User: The target is the bacterial toxin ParE1/3/4, and the binder is a nanobody. Where on the toxin does it sit?

Target sequence: MQVKWLKKALQNLDAEAEYIAEKDPAAARTVVQRIVNSISLLPETPTLGRPGRIPGTRELIVVDTRYIVPYRVRPRLRRIEILRIFHSSRRPPNRW

Starting nanobody: EVQLVESGGGLVQAGGSLRLSCVASGITVMNRNYAWYRQPPGNERDWVATIDAWALWMADSVKGRFTVSRDNAKNTLYLQMNSLEPEDTATYYCWDVKVAIWGQGTLVTVSS

Predicted complex (target, then binder):
Amino acid sequence: MQVKWLKKALQNLDAEAEYIAEKDPAAARTVVQRIVNSISLLPETPTLGRPGRIPGTRELIVVDTRYIVPYRVRPRLRRIEILRIFHSSRRPPNRW
Amino acid sequence: EVQLVESGGGLVQAGGSLRLSCVASGITVMNRNYAWYRQPPGNERDWVATIDAWALWMADSVKGRFTVSRDNAKNTLYLQMNSLEPEDTATYYCWDVKVAIWGQGTLVTVSS
């Protein structure tokens, strides 16, 4: 299976990293690396995340951060689509 | 005005290598988040790789064969492609994540 980063997910990560880096660049580096590394586990374990709030999606909880990664498994396409990245204090939207 | 211009595409035999360039103007490549995408003929654009200030990560299909680097002095982003396969045939685009700007693309054709 292959991970495909959707543009919105990349933009979410950029915005969160920039926000953290304004006060703590080392923390921004750690958070980015943890998010990317956690997502890299999905090809071997597509069910690692919990069932998502939106039907047909799952949510990966990034260990040692407050970030959640909504994703979708497309078995026919052998693809895992990274939909968003958001802080757990935020309410997710009704759809992705 | 911000522009990205890709180049370096062409026809190459399977197993070969190419280095694509993305020259930026009106914006720097230094410490900014850039992605490479590719669009195979008749298909949608697919993510290839992302480089930011802290990490480089890429699609499993190209891991170990492709890498991304930047030359800040030339304001240029590179995609080094090795061990090319016919499945890598696509138009390749660079994309600045923050301002959401694409280049025009450069065509890579890998023959068997």

Advisor: It covers the target's N-terminal strand, around K4 and W5, and the helical stretch from K7 to V36. All structures and binding effects here are computed, not measured in a laboratory. Numbering runs sequentially along each chain, with no antibody scheme.

In the binder's CDR3, W95 and V97 rest on the target's L10 and Q11, and K98 pairs with the target's D14 and E18. In CDR2, W54 lies across the target's A17, A21, A28, R29 and V32, and W57 against its W5, L13 and V36. Every mutation is in the binder and is made on the parent, meaning the best design so far.

User: Does D52T+A53R reduce how well the binder holds onto the target?

Advisor: No, the predicted hold becomes firmer, and this design becomes the parent. In CDR2, D52 only grazes the target's V32, and T52 has no lasting contact. R53 brushes the target's A21 and R29, where alanine makes no steady contact, while the binder's W54 leaves A21. These faint contacts don't explain the gain, though the added positive charge might suit the target's nearby acidic residues.

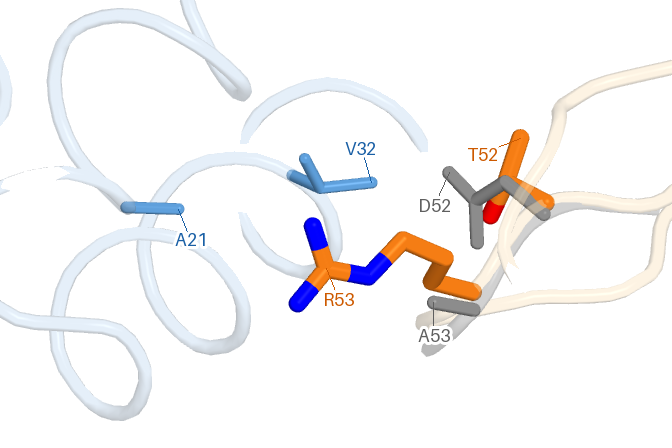
D52T+A53R near the target's A21 and V32, with old side chains gray, new ones orange and target residues blue. Each close-up shows one of several predicted models, with close polar atoms joined by dashes; a bond that most other predictions lack is treated as absent in the text.

User: Tell me whether K98R affects binding.

Advisor: It doesn't appear to in the predictions, so the parent stays. Lysine forms a salt bridge with the target's E18, whereas arginine forms one with D14, and the binder's R53 takes over E18. Either basic side chain seems to suit this acidic patch.

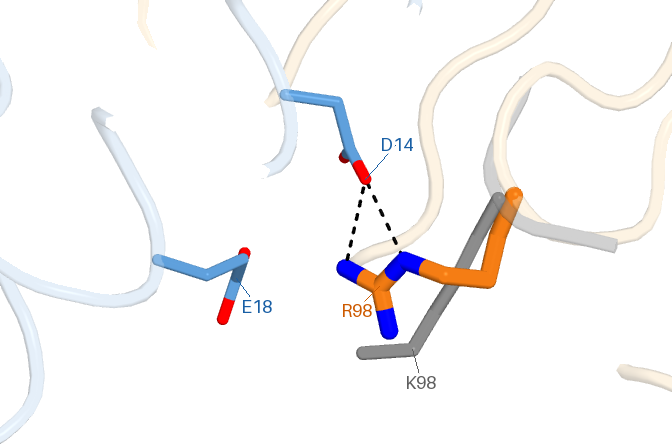
K98R with the target's D14 and E18.

User: Does binding rise after T50Y+W95A+A100R?

Advisor: No, predicted binding falls sharply. Y50 keeps threonine's contact with the target's L10, but A95 gives up the tryptophan's packing against K7, L10 and Q11. R100, replacing an alanine that skims the target's Q11, brings positive charge close to K7. The binder's V97 also loses its backbone hydrogen bond to Q11. Lost packing and repulsion probably outweigh the new contacts that CDR2 makes with the target's E18 and A21.

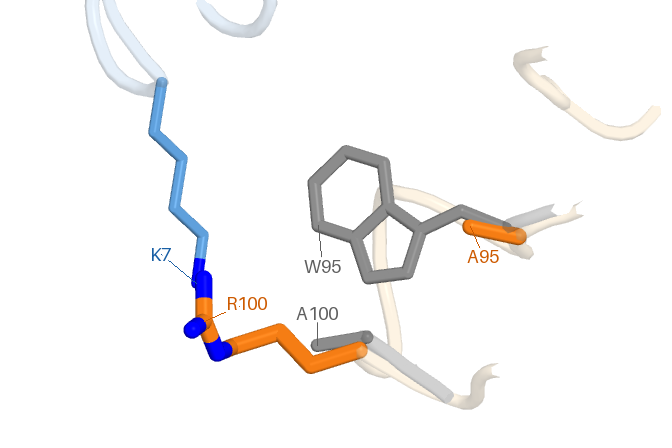
W95A+A100R near the target's K7, with the old binder laid onto the new pose.

User: What consequence does A55F have for binding?

Advisor: Binding is predicted to become stronger, and A55F is carried forward. The CDR2 alanine scarcely reaches the target's V32, while phenylalanine packs against R29, V32 and Q33. The ring probably covers helix surface that a methyl group leaves exposed, and as the only mutation it can take the credit.

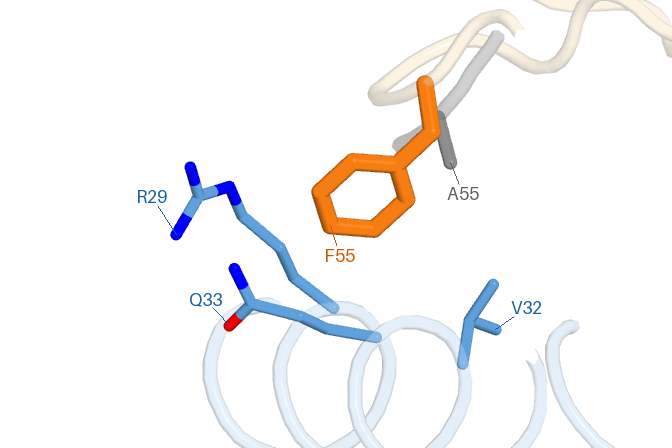
A55F with the target's R29, V32 and Q33.

User: Does F55R+K98S+A100I weaken or strengthen binding?

Advisor: It weakens predicted binding greatly, and no reliable pose emerges. Judging from the parent, R55 swaps the ring on the target's V32 for a positive charge near R29, and S98 cannot form lysine's salt bridge with E18. I100 adds bulk beside the target's Q11. Any of these could contribute.

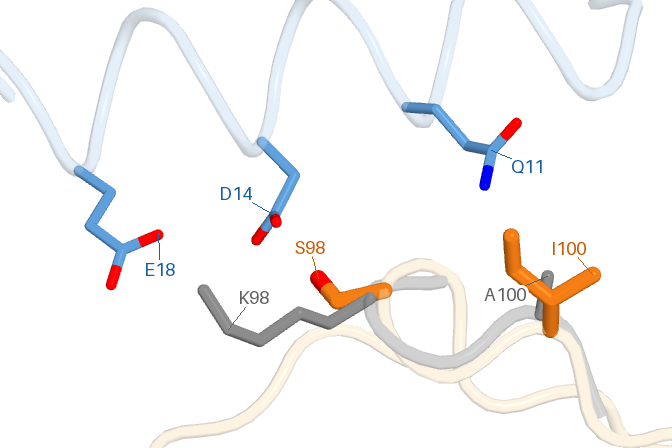
K98S+A100I near the target's Q11, D14 and E18, with the variant laid onto the parent's pose.

User: Does A35Y+W95Q+K98S loosen the binder's hold?

Advisor: Yes, the predicted hold is much reduced, and the pose shifts. In CDR1, Y35 turns alanine's faint touch on the target's L10 into packing and hydrogen-bonds to the backbone of W5, but the binder's Y37 loses those same contacts. Q95 has none of the tryptophan's packing, and S98 trades the salt bridge with the target's E18 for a backbone hydrogen bond to K7. The new tyrosine seems to displace existing contacts instead of adding to them.

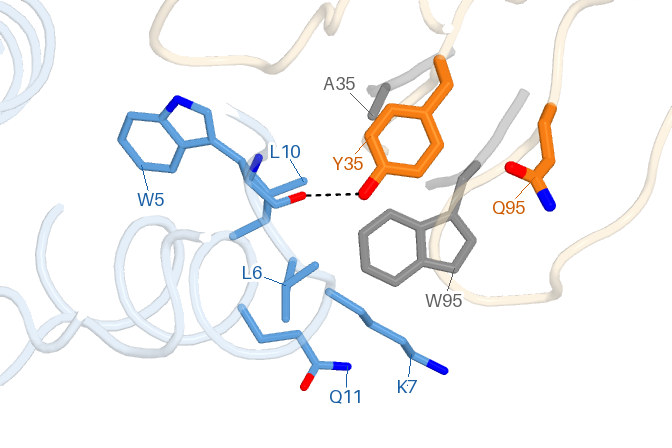
A35Y+W95Q with the target's W5, K7, L10 and Q11.

User: Tell me whether F55Y+W57I+V97P changes binding.

Advisor: It seems to: predicted binding weakens considerably. Y55 stays on the target's V32 and Q33 but leaves R29. I57 keeps only V36 of the tryptophan's target partners, losing W5 and L13. P97 retains valine's backbone hydrogen bond to the target's Q11 but no longer packs against L10. Packing thins at every mutated position, which may explain the drop.

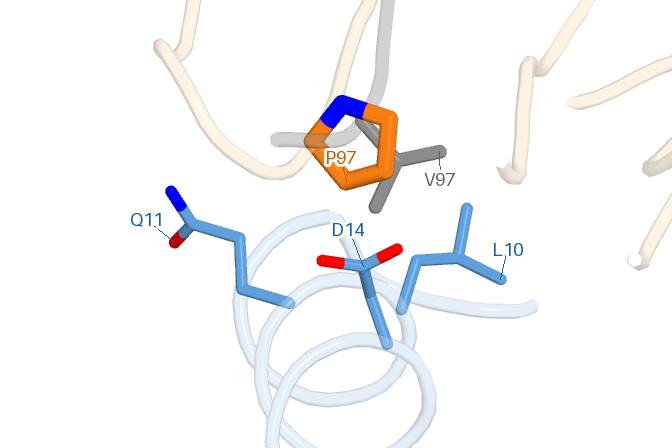
V97P with the target's L10, Q11 and D14.

User: Is there a rise in binding after R32D?

Advisor: No, predicted binding falls steeply. Neither arginine nor aspartate at this CDR1 position makes steady contact with the target, although the binder's Y37 comes off the target's K7. The contacts don't account for so large a loss.

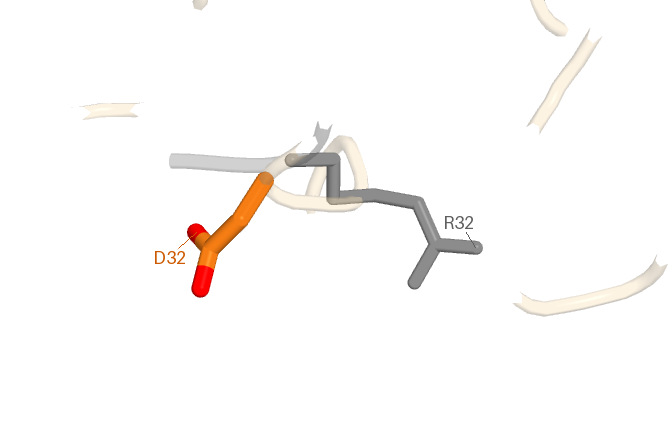
R32D, with no target residue close enough to be drawn.

User: What does T50L+W57Y+W95Q do to binding?

Advisor: Predicted binding becomes far weaker, with no dependable pose. In the parent, T50 touches the target's L10, W57 covers W5, L13 and V36, and W95 lies against K7, L10 and Q11. Replacing both tryptophans with smaller side chains may remove too much packing, and leucine may crowd L10, but the effects can't be separated.

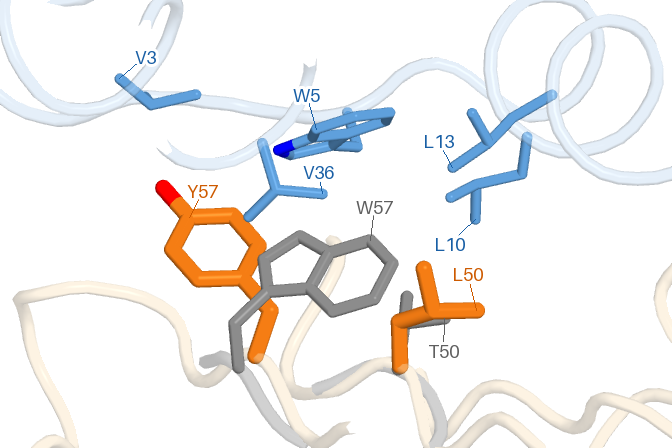
T50L+W57Y near the target's W5, L10, L13 and V36, with the variant laid onto the parent's pose.

User: Does A35S strengthen binding or weaken it?

Advisor: Neither; predicted binding is about steady, and the parent is kept. Serine, like alanine, only skims the target's L10, so its hydroxyl seems to add little. The binder's Y37 loses contact with the target's K7 at no evident cost, which suggests that this loss alone doesn't explain the R32D result.

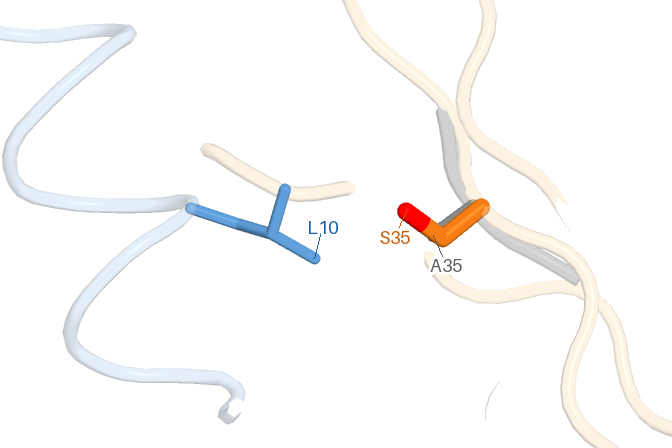
A35S beside the target's L10.

User: Does F55T+V97E reduce the hold on the target?

Advisor: Yes, the predicted hold is greatly reduced, and the binder has no trustworthy placement. Threonine offers much less surface than phenylalanine to the target's R29, V32 and Q33. Glutamate replaces a valine that packs against the target's L10, Q11 and D14, so it would probably put a negative charge beside both a nonpolar side chain and another acid.

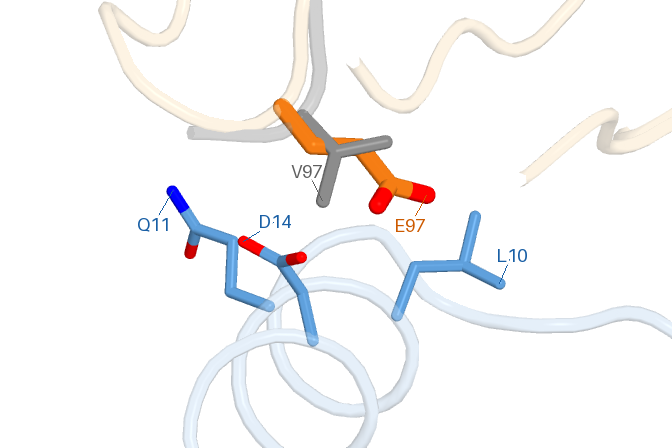
V97E with the target's L10, Q11 and D14.

User: Tell me whether F55W+W95D+K98N has an effect on binding.

Advisor: It seems to: predicted binding weakens severely, leaving the pose uncertain. D95 replaces the broad ring on the target's K7, L10 and Q11 with a small acid, and N98 removes the charge that pairs with E18. Beside those changes, there is no telling whether a larger ring at binder position 55 suits the surface around the target's V32.

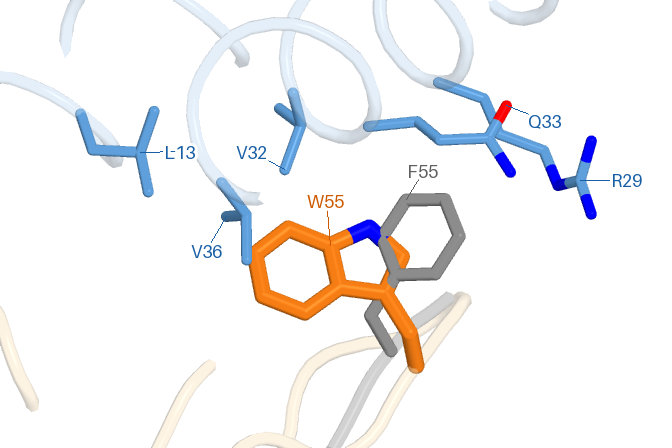
F55W near the target's L13, R29, V32, Q33 and V36, with the variant laid onto the parent's pose.

User: Does binding go up after R32D+W57L+K98R?

Advisor: Yes, predicted binding rises, and all three mutations pass into the new parent. L57 keeps the tryptophan's contacts with the target's W5 and V36 but lets go of L13. R98 forms salt bridges with both D14 and E18, where lysine reaches only E18, and the binder's D32 still has no steady partner.

Other binder residues adjust: W47 gains the target's L10, T52 meets D14 and W54 hydrogen-bonds to E18, while N33 and Y37 lose their hydrogen bonds to D14 and the W5 backbone. Alone, on earlier parents, R32D is predicted to be very harmful and K98R neutral. The smaller leucine may let the interface settle differently, but it is never tried alone, so the gain belongs to the combination.

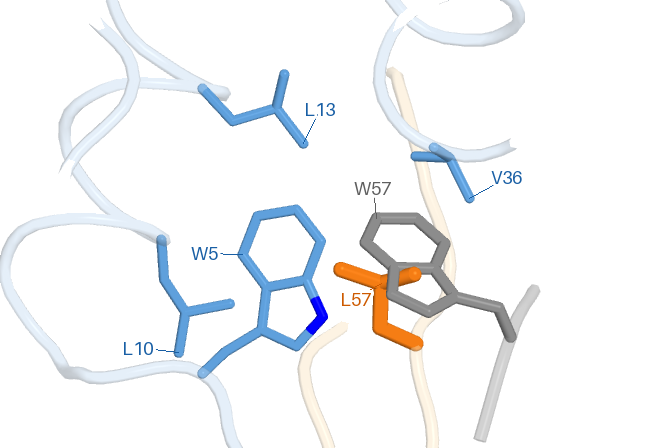
W57L with the target's W5, L10, L13 and V36.

User: What is the consequence of W54F+L57F+W95L?

Advisor: Binding is predicted to become much weaker, and no pose is convincing. The parent's W54 spans the target's A17, E18, A21, P25, A28 and R29, and phenylalanine has neither that breadth nor a ring NH to hydrogen-bond with E18. F57 needs more room than leucine by the target's W5 and V36, while L95 offers less surface to K7 and Q11. Keeping these positions hydrophobic is apparently not enough.

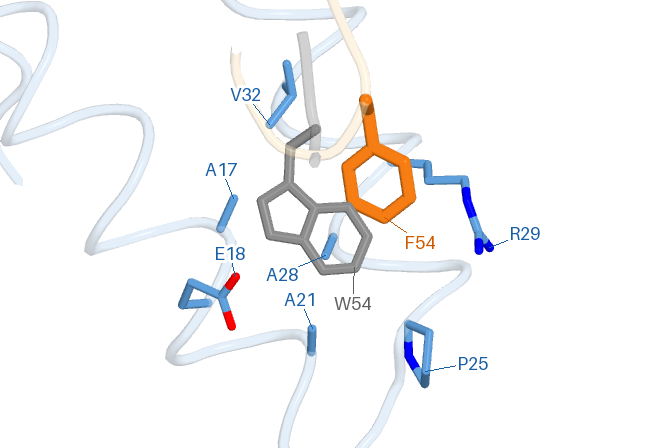
W54F near the target's A17, E18, A21, P25, A28, R29 and V32, with the variant laid onto the parent's pose.

User: Does M30R+N33S weaken or strengthen binding?

Advisor: It strengthens predicted binding, making this design the parent. In CDR1, S33 hydrogen-bonds to the target's D14, which the parent's asparagine only brushes. A short hydroxyl side chain may fit this gap better. Neither methionine nor arginine at binder position 30 has a steady target contact, though an indirect contribution is possible.

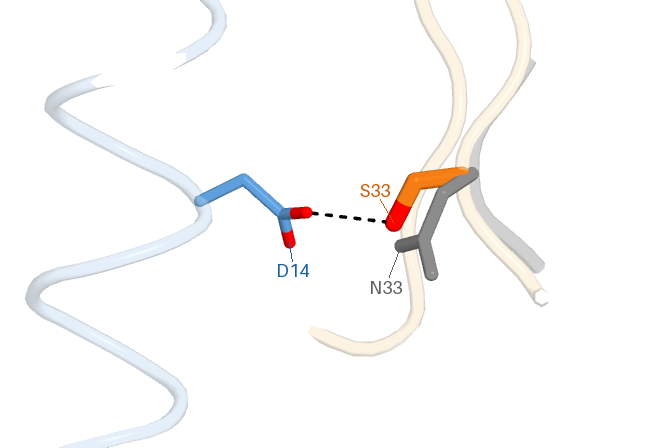
N33S with the target's D14.

User: Does W95Y+V97R make the hold any weaker?

Advisor: Yes, the predicted hold is far weaker. Y95 keeps the target's K7 but loses the tryptophan's contact with Q11. R97 gives up valine's packing and backbone hydrogen bond at Q11, bonding instead to the backbone of the target's L10 and pairing with D14. Meanwhile the binder's S33 and R98 both lose their bonds to D14, so the new arginine probably competes for an acid that already has partners.

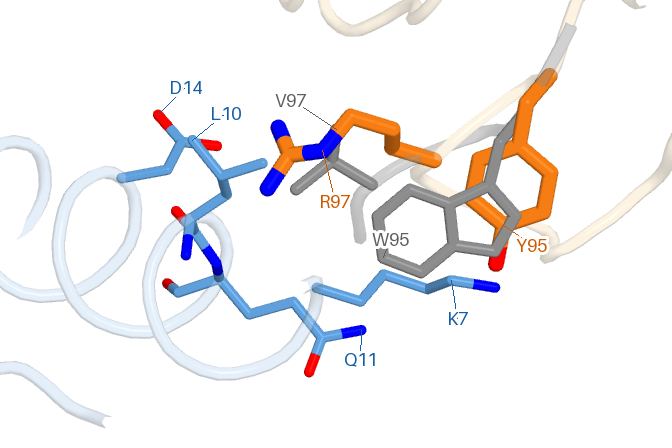
W95Y+V97R with the target's K7, L10, Q11 and D14.

User: Tell me whether S33N+L57Q affects binding.

Advisor: It seems to: predicted binding weakens a great deal. Returning to asparagine reduces the hydrogen bond with the target's D14 to a light touch. Q57 still lies against the target's W5 and V36, but a polar amide is probably a poorer partner for them than leucine. The binder's W47 also loses the target's L10.

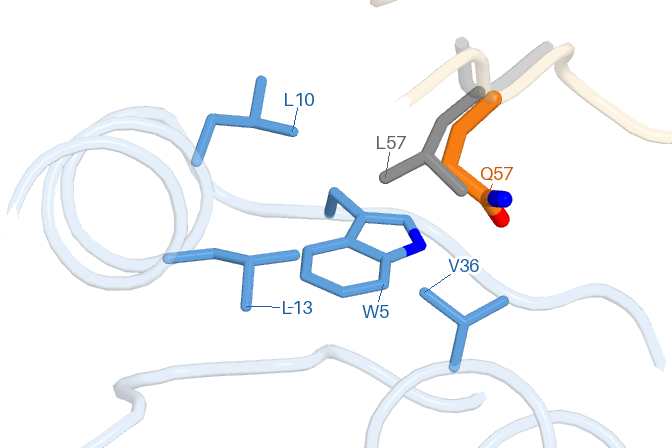
L57Q with the target's W5, L10, L13 and V36.

User: Does binding rise with T50E+F55Y+L57W?

Advisor: No, predicted binding drops heavily, without a credible pose. E50 would put a charge where threonine meets the target's nonpolar L10. In this parent, F55 sits against the target's L13, D14 and V32, where there may be little room for tyrosine's hydroxyl. Tryptophan at binder position 57 serves earlier parents by the target's W5 and V36, but might not fit the adjusted interface.

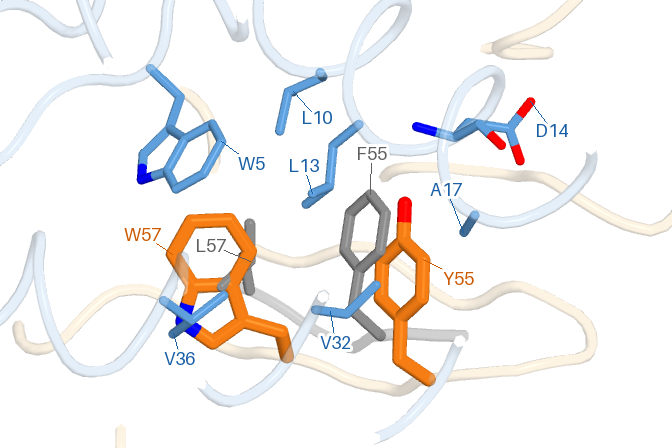
F55Y+L57W with the target's W5, L10, L13, D14, A17, V32 and V36.

User: What consequence does T52R have?

Advisor: Predicted binding becomes far weaker, and the pose can't be established. The parent's T52 packs against the target's D14. Arginine looks like a good match for that acid, but it is probably too long for the space, and the binder's S33 and R98 already engage D14.

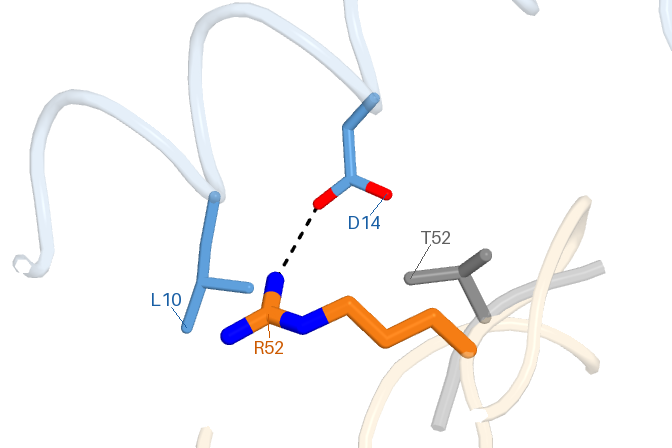
T52R with the target's L10 and D14.

User: Which design is best overall, and what does this target want from a binder?

Advisor: The best is the parent that emerges from M30R+N33S. Relative to the start it carries M30R+R32D+N33S+D52T+A53R+A55F+W57L+K98R, and it is predicted to bind far better, with a confidently modelled interface.

Final nanobody: EVQLVESGGGLVQAGGSLRLSCVASGITVRNDSYAWYRQPPGNERDWVATITRWFLLMADSVKGRFTVSRDNAKNTLYLQMNSLEPEDTATYYCWDVRVAIWGQGTLVTVSS

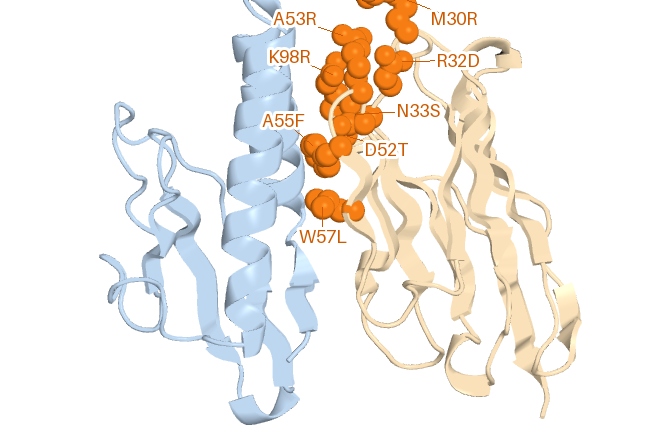
The whole final complex, with the target pale blue, the binder pale orange and the side chains that differ from the start as orange spheres.

The predictions favor close packing along the target's helices. That means the binder's W54 across A17 to R29, its F55 on L13, D14 and V32, and a nonpolar side chain such as L57 on W5 and V36. In CDR3 they favor W95 against the target's K7 and Q11, with the compact V97 beside Q11. Every design replacing either one is predicted to bind far worse, though always with other mutations present. In the framework, the binder's W47 covers the target's K4, W5 and L10, D46 pairs with K4, and Y37 and W102 rest on K7.

For the target's acidic D14 and E18, the predictions favor positive charge at binder positions 53 and 98, with the small S33 and T52 next to D14. They disfavor a long side chain at binder position 52 and, less certainly, charge or bulk at 50 and 97, a polar residue at 57, and added positive charge beside the target's K7.